Scientist: The target is bacterial adenosylcobinamide kinase: MKRITLVTGGSRSGKSKHALELAVSYHNKAFIATAEPTDDEMRARIELHRRQRDASFFTVEEPIDLLAALKSLSENTEVVVLDCITVWLGNLFYRGKITDGTCPEIDAFLDSLEAPSCHLILVTNEVGMGVIPADAATRLFRDTAGSINQILAELAHEVILTVSGIPMKIK

The starting minibinder is: SKYSPAFREALRIGRELLEAGDFRNALPAFVAALNSPEVGGKLTSAEKIWLFNLFEEYLDEAVELDEAAR

Predicted structure:
């Protein structure tokens, strides 16, 4: 069914695990990974473990252009797990791409969500930046992430909050 | 490389914490490094934000893989 599910939660809340569980019944499954492997050793370790666990998923690594990643998928894809929106926003923010809380990559992705081609399961994080000193950059990122998460929650057909491994449907 | 030496050192510390497998203590230890003079003191706020988000994601993946291996 063509729909959007937003899964949100804090660190170690079970959000990624729950997103994968929602996808388990589909046959043609894709996974979009936004975390950028930043050295060859970390890439090899993460990719090996991910492929062993996620052998049934067609995996795309895309830290920047989520619309391009979605377009790269086979037309018979039934479900996409996109993990994680917060990391993706961090990638864009670090590169100085975000102006006034958005950028072309964000606009293009959000526009594509008006007519999803399959079941999209979007994983995002409740921003836990309280242990990093507040300054203008931290506030801008937090406000951008909060705004984007609100837009995603409005676009989504269901919103699930995970707390301590327990999923709670809140929309 | 576009990554500063302090950024690369923080990534190295994060990798070591994940490889050690003490996932309960990994996030507090990484945050301590980000707040330390020797690593965090050489990072911009944008670098700290990015490193925190990346490490949190890597930690979640590591915990998930460890649970699947049981």
């Amino acid at each position: 069914m063509k729909r959007i599910t937003l899964v949100t939660g804090g660190s170690r809340s079970g959000k990624s695990k729950h997103a994968l569980e929602l996808a388990v019944s589909y046959h043609n499954k894709a996974f979009i990974a936004t975390a950028e492997p930043t050295d060859d050793e970390m890439r090899a370790r993460i990719e090996l473990h991910r492929r062993q666990r996620d052998a049934s998923f067609f995996t795309v690594e895309e830290p920047i252009d989520l619309l391009a990643a979605l377009k790269s998928l086979s037309e018979n894809t039934e479900v996409v797990v996109l993990d994680c929106i917060t990391v993706w926003l961090g990638n864009l923010f670090y590169r100085g791409k975000i102006t006034d809380g958005t950028c072309p990559e964000i606009d293009a992705f959000l526009d594509s969500l008006e007519a999803p081609s399959c079941h999209l399961i979007l994983v995002t994080n409740e921003v836990g930046m309280g242990v990093i000193p507040a300054d203008a950059a931290t506030r801008l990122f937090r406000d951008t992430a909060g705004s984007i998460n609100q837009i995603l929650a409005e676009l989504a057909h269901e919103v699930i909050l995970t707390v301590s491994g327990i999923p709670m449907k809140i929309k | 490389s576009k990554y500063s030496p302090a950024f690369r050192e923080a990534l190295r510390i994060g990798r070591e914490l994940l490889e050690a497998g003490d996932f309960r203590n990994a996030l507090p230890a990484f945050v301590a490094a980000l707040n330390s003079p020797e690593v965090g003191g050489k990072l911009t706020s944008a670098e700290k934000i990015w490193l925190f988000n990346l490490f949190e994601e890597y930690l979640d993946e590591a915990v998930e893989l460890d649970e699947a291996a049981r």

All structures and binding effects here are computed estimates, untested by experiment.

Which way does affinity move with K2→R and E67→L in the binder?

Colleague: Predicted affinity stays about level, so the start remains the parent. Position 2 is in a loop and 67 in helix 4. Neither design can be placed reliably on the target, leaving no contacts to compare.

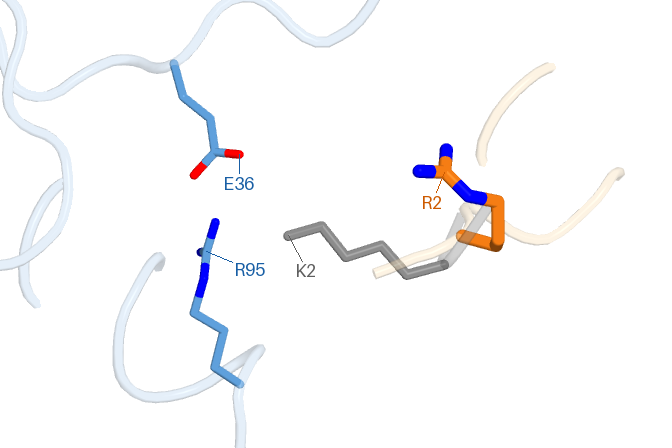
K2→R with target E36 and R95; close-ups show the old side chain gray, the new one orange and target residues blue. Only one of the repeated predictions is pictured each time, with dashes for its possible hydrogen bonds; the text goes by what most predictions agree on, which may be fewer bonds.

Scientist: If K48→V and L65→S were the only differences, would binding remain the same?

Colleague: No, it is predicted to decrease. Helix 4 loses a positive charge and a leucine, but with both poses uncertain, contacts cannot explain why.

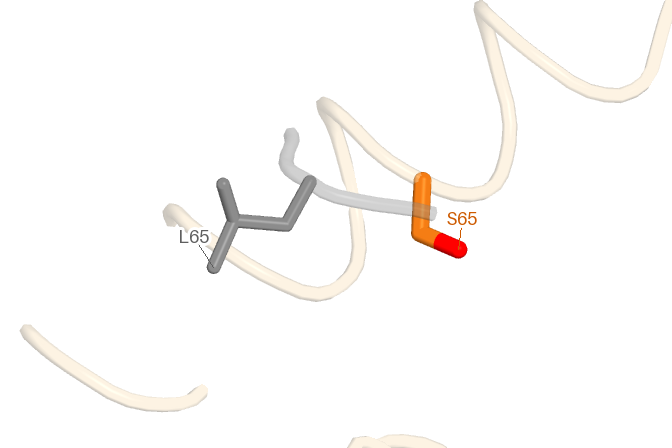
L65→S, with the old binder laid onto the new pose and no target residue close enough to draw.

Scientist: Is binding lower or higher after L27→Y and S45→G?

Colleague: Lower, in the prediction. Helix 2 gains a bulky ring, and glycine could loosen helix 4, though there is still no dependable pose to support either explanation.

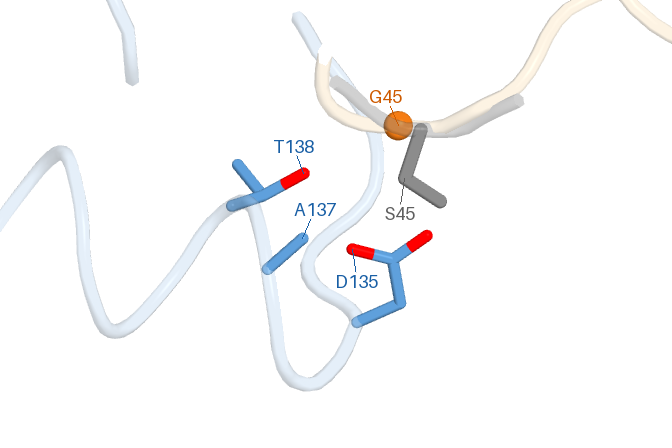
S45→G with target D135, A137 and T138.

Scientist: Where does affinity go with R24→D and L65→A?

Colleague: Essentially nowhere, as computed, so neither is kept. The parent's contacts are uncertain. In the variant, D24 in helix 2 forms a salt bridge with target R12, while A65 grazes target H49 and Q52.

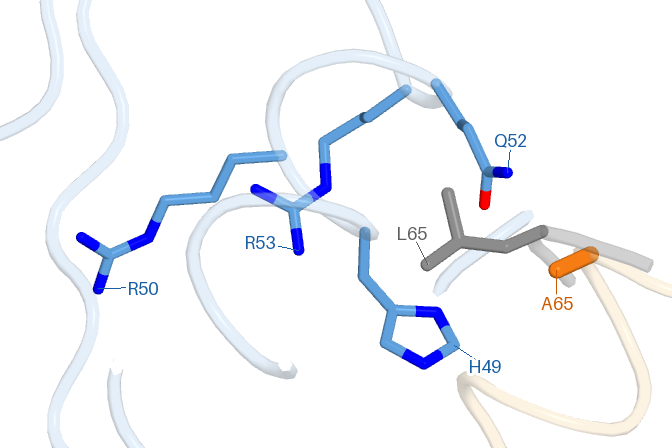
L65→A with target H49, R50, Q52 and R53.

Scientist: Would binding stay the same with F52→Y and E57→H?

Colleague: No, it is predicted to increase, and this becomes the parent. A defined pose now has helix 4 resting Y52 against target V131, and H57 against target D83 and V87. Removing a negative charge beside that aspartate plausibly relieves repulsion, but the step does not isolate either mutation.

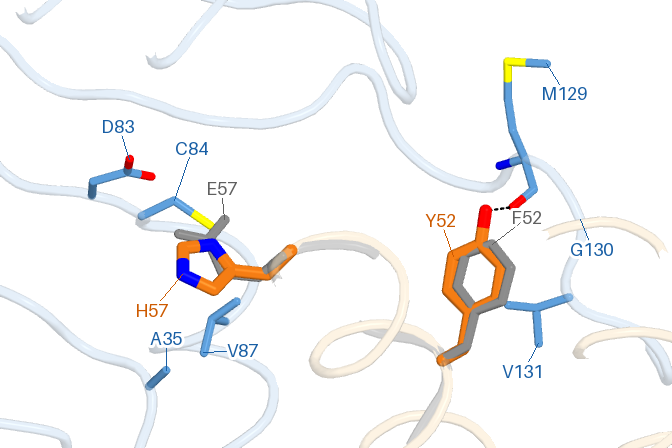
F52→Y and E57→H with target residues including D83, V87, M129 and V131.

Scientist: Is binding lower or higher after K48→A and D60→P?

Colleague: Predicted binding is lower, and the pose becomes uncertain. Binder K48 has no consistent target partner, but D60 touches target S11, hydrogen-bonds to the R12 backbone and forms a salt bridge with K15. Proline removes that charge and probably distorts helix 4.

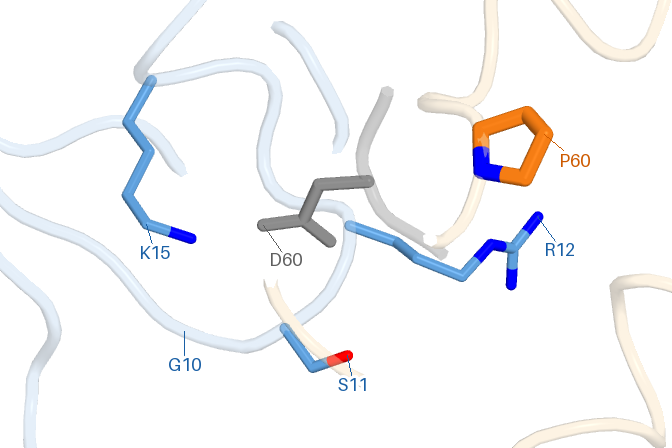
D60→P with target G10, S11, R12 and K15.

Scientist: Which way does affinity move with L11→R and W50→D?

Colleague: Sharply downward in the prediction, with no reliable placement left. In the parent, L11 in helix 1 only brushes target T38, D39 and M42. W50 in helix 4 lies against target E36, G90, N91 and Y94, hydrogen-bonding to N91. Aspartate gives up that broad surface and may repel E36, though the arginine could also contribute.

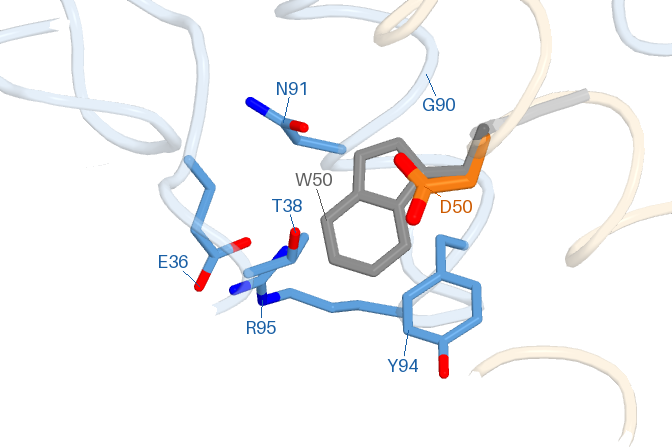
W50→D with target residues including E36, G90, N91 and Y94.

Scientist: With only L18→S and E56→F changed, would binding hold?

Colleague: No, it is expected to fall steeply. Binder L18 in helix 1 leans on target R45, while E56 in helix 4 hydrogen-bonds to target N125 and the S11 backbone. Serine offers less packing surface and the phenyl ring cannot make those bonds, which may explain why the variant has no settled pose.

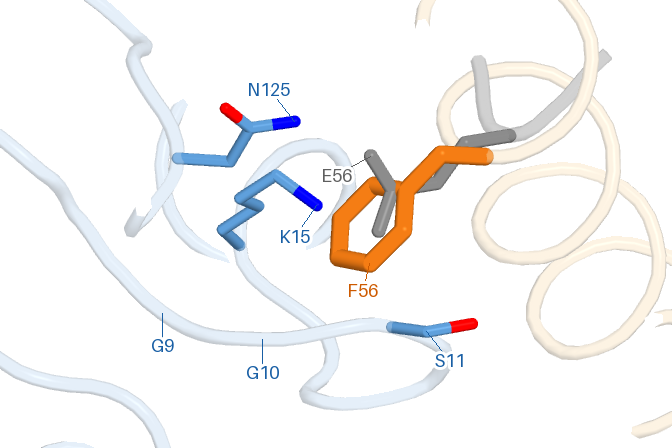
E56→F with target G9, G10, S11, K15 and N125.

Scientist: Is binding lower or higher after L18→E and L65→Q?

Colleague: Lower, as modelled. The leucines' packing against target R45 and Q52 becomes a salt bridge and a hydrogen bond, respectively. Binder Y3 and Y52 also gain hydrogen bonds, while Y58 loses contact with target I46. Polar groups must shed water to pair up, so the new bonds may not repay the lost packing.

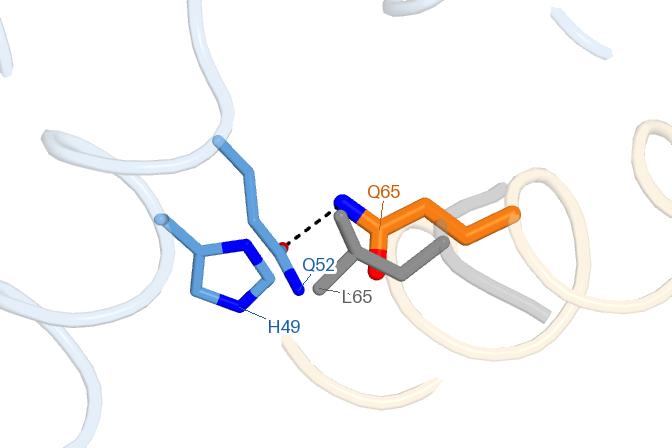
L65→Q with target H49 and Q52.

Scientist: Where does affinity go with S45→H and A46→F?

Colleague: Far downward, by prediction, and the pose is no longer clear. Early in the parent's helix 4, S45 hydrogen-bonds to target D135 and A46 sits against target F93 and Y94. One or both rings probably need more room than these sites offer.

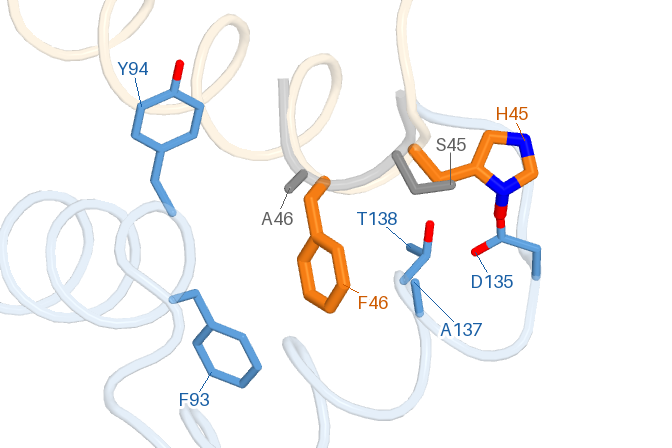
A46→F and S45→H with target F93, Y94, D135, A137 and T138.

Scientist: Would binding remain the same with F7→V and Y58→R?

Colleague: No, predicted binding increases greatly, and both mutations join the parent. In helix 1, F7 has no steady target contact, whereas V7 just reaches target Y94. In helix 4, R58 keeps the tyrosine's packing against target M42 and I46, gives up R45 and hydrogen-bonds to the E36 backbone.

Binder K2 and Y3 also engage target E36, and binder I49 meets target T138. Arginine's long stem and polar tip seem suited to this mixed surface, but the smaller valine might help the binder settle, so the credit belongs to the pair.

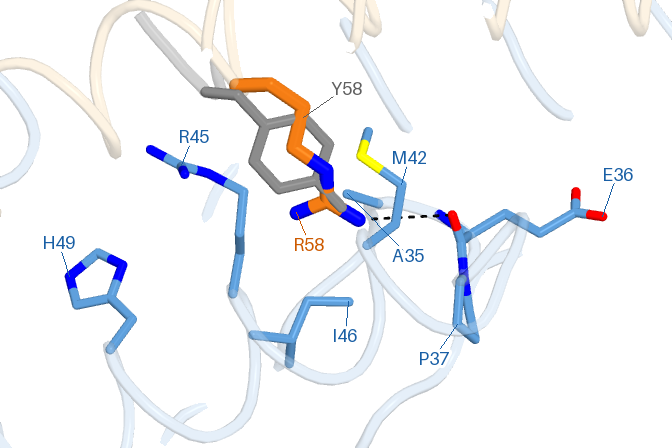
Y58→R with target residues including E36, M42, R45 and I46.

Scientist: Is binding lower or higher after H57→N and A62→Y?

Colleague: Computed binding is lower. In helix 4, N57 keeps the contact with target V87 but loses D83. Y62 packs against and hydrogen-bonds to target R45, which alanine only skims, and binder E56 gains a salt bridge to target K15. Losing the histidine's fit may outweigh those additions.

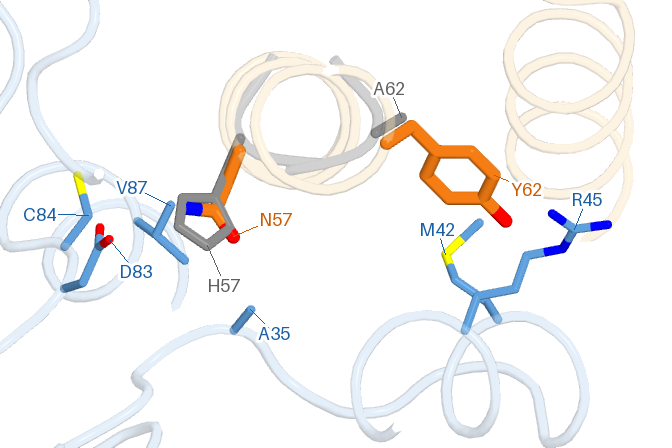
H57→N and A62→Y with target residues including R45, D83 and V87.

Scientist: Which way does affinity move with L59→A and E61→I?

Colleague: Steeply downward, as predicted, leaving no trustworthy pose. In the parent's helix 4, L59 lightly touches target S11 and R12, and E61 rests against target H49. These modest contacts do not readily explain so large a loss.

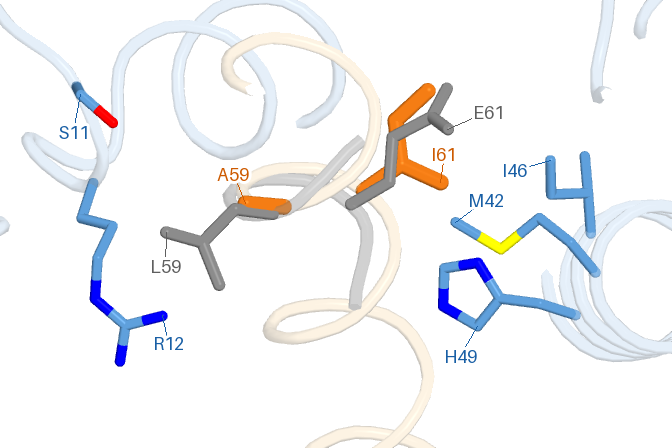
E61→I and L59→A with target S11, R12, M42, I46 and H49.

Scientist: If N53→F and E61→T were the only differences, would binding hold?

Colleague: No, it is expected to decrease. In helix 4, F53 retains the contact with target F141 and adds T86 and V127, while T61 still meets target H49. Binder E56 pairs with target K15, but binder Y52 loses target M129. The added ring may disturb its neighbour's packing, though the threonine could also be responsible.

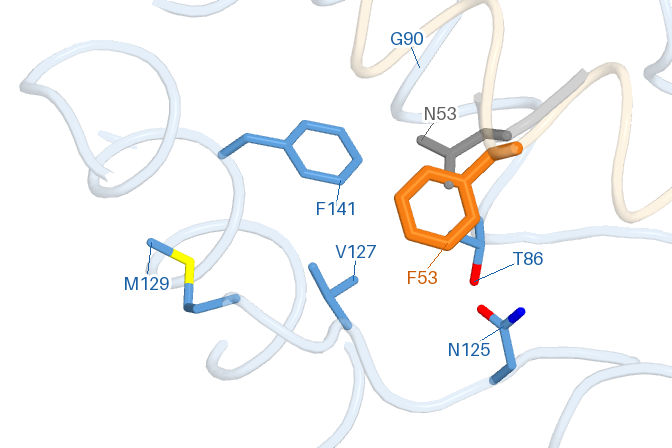
N53→F with target residues including T86, V127, M129 and F141.

Scientist: Is binding lower or higher after L11→S and W50→F?

Colleague: Lower, in the prediction. Binder position 11 trades packing against target T38 for a hydrogen bond. F50 keeps most of tryptophan's contacts but loses target G90 and the hydrogen bond to N91, having no ring NH. Binder N53 and E56 gain contacts, yet K2 and R58 lose their bonds to target E36. That loosened network plausibly accounts for the decline.

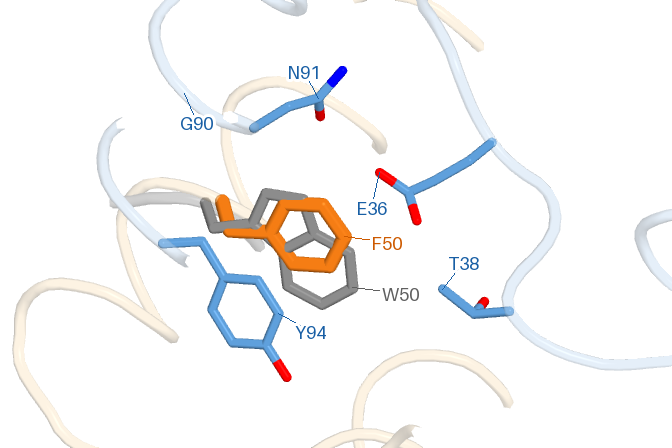
W50→F with target E36, T38, G90, N91 and Y94.

Scientist: Which design ranks best overall?

Colleague: The one carrying F7→V, F52→Y, E57→H and Y58→R. It has a confidently modelled interface and is predicted to bind far better than the start.

Its sequence is: SKYSPAVREALRIGRELLEAGDFRNALPAFVAALNSPEVGGKLTSAEKIWLYNLFEHRLDEAVELDEAAR

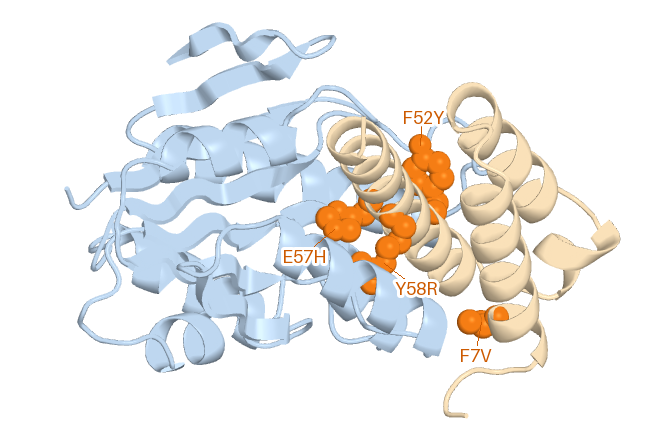
The whole final complex, with the target pale blue, the binder pale orange and side chains that differ from the start as orange spheres.

Scientist: What does this target want from a binder?

Colleague: The predictions favor an interface carried mainly by helix 4, though paired mutations make each position's preference an inference. It begins with small residues: S45 bonding to target D135, and A46 against target F93. W50 supplies a broad ring and a hydrogen bond to target N91, Y52 covers the target's hydrophobic M129, V131 and I132, and histidine rather than glutamate at 57 sits beside target D83.

The favored polar anchors are binder E56 to target N125, D60 to target K15 and the R12 backbone, and R58 to the target's E36 backbone, with binder K2 and Y3 engaging that same glutamate. Binder E61 against target H49 also seems worth keeping, as do L11 and L18 in helix 1.

The predictions argue against bulky rings at binder 45, 46, 53 and 56, proline at 60 and smaller replacements for W50. Extra contacts alone are a poor guide: several variants gain bonds, give up existing packing and are predicted to bind less well.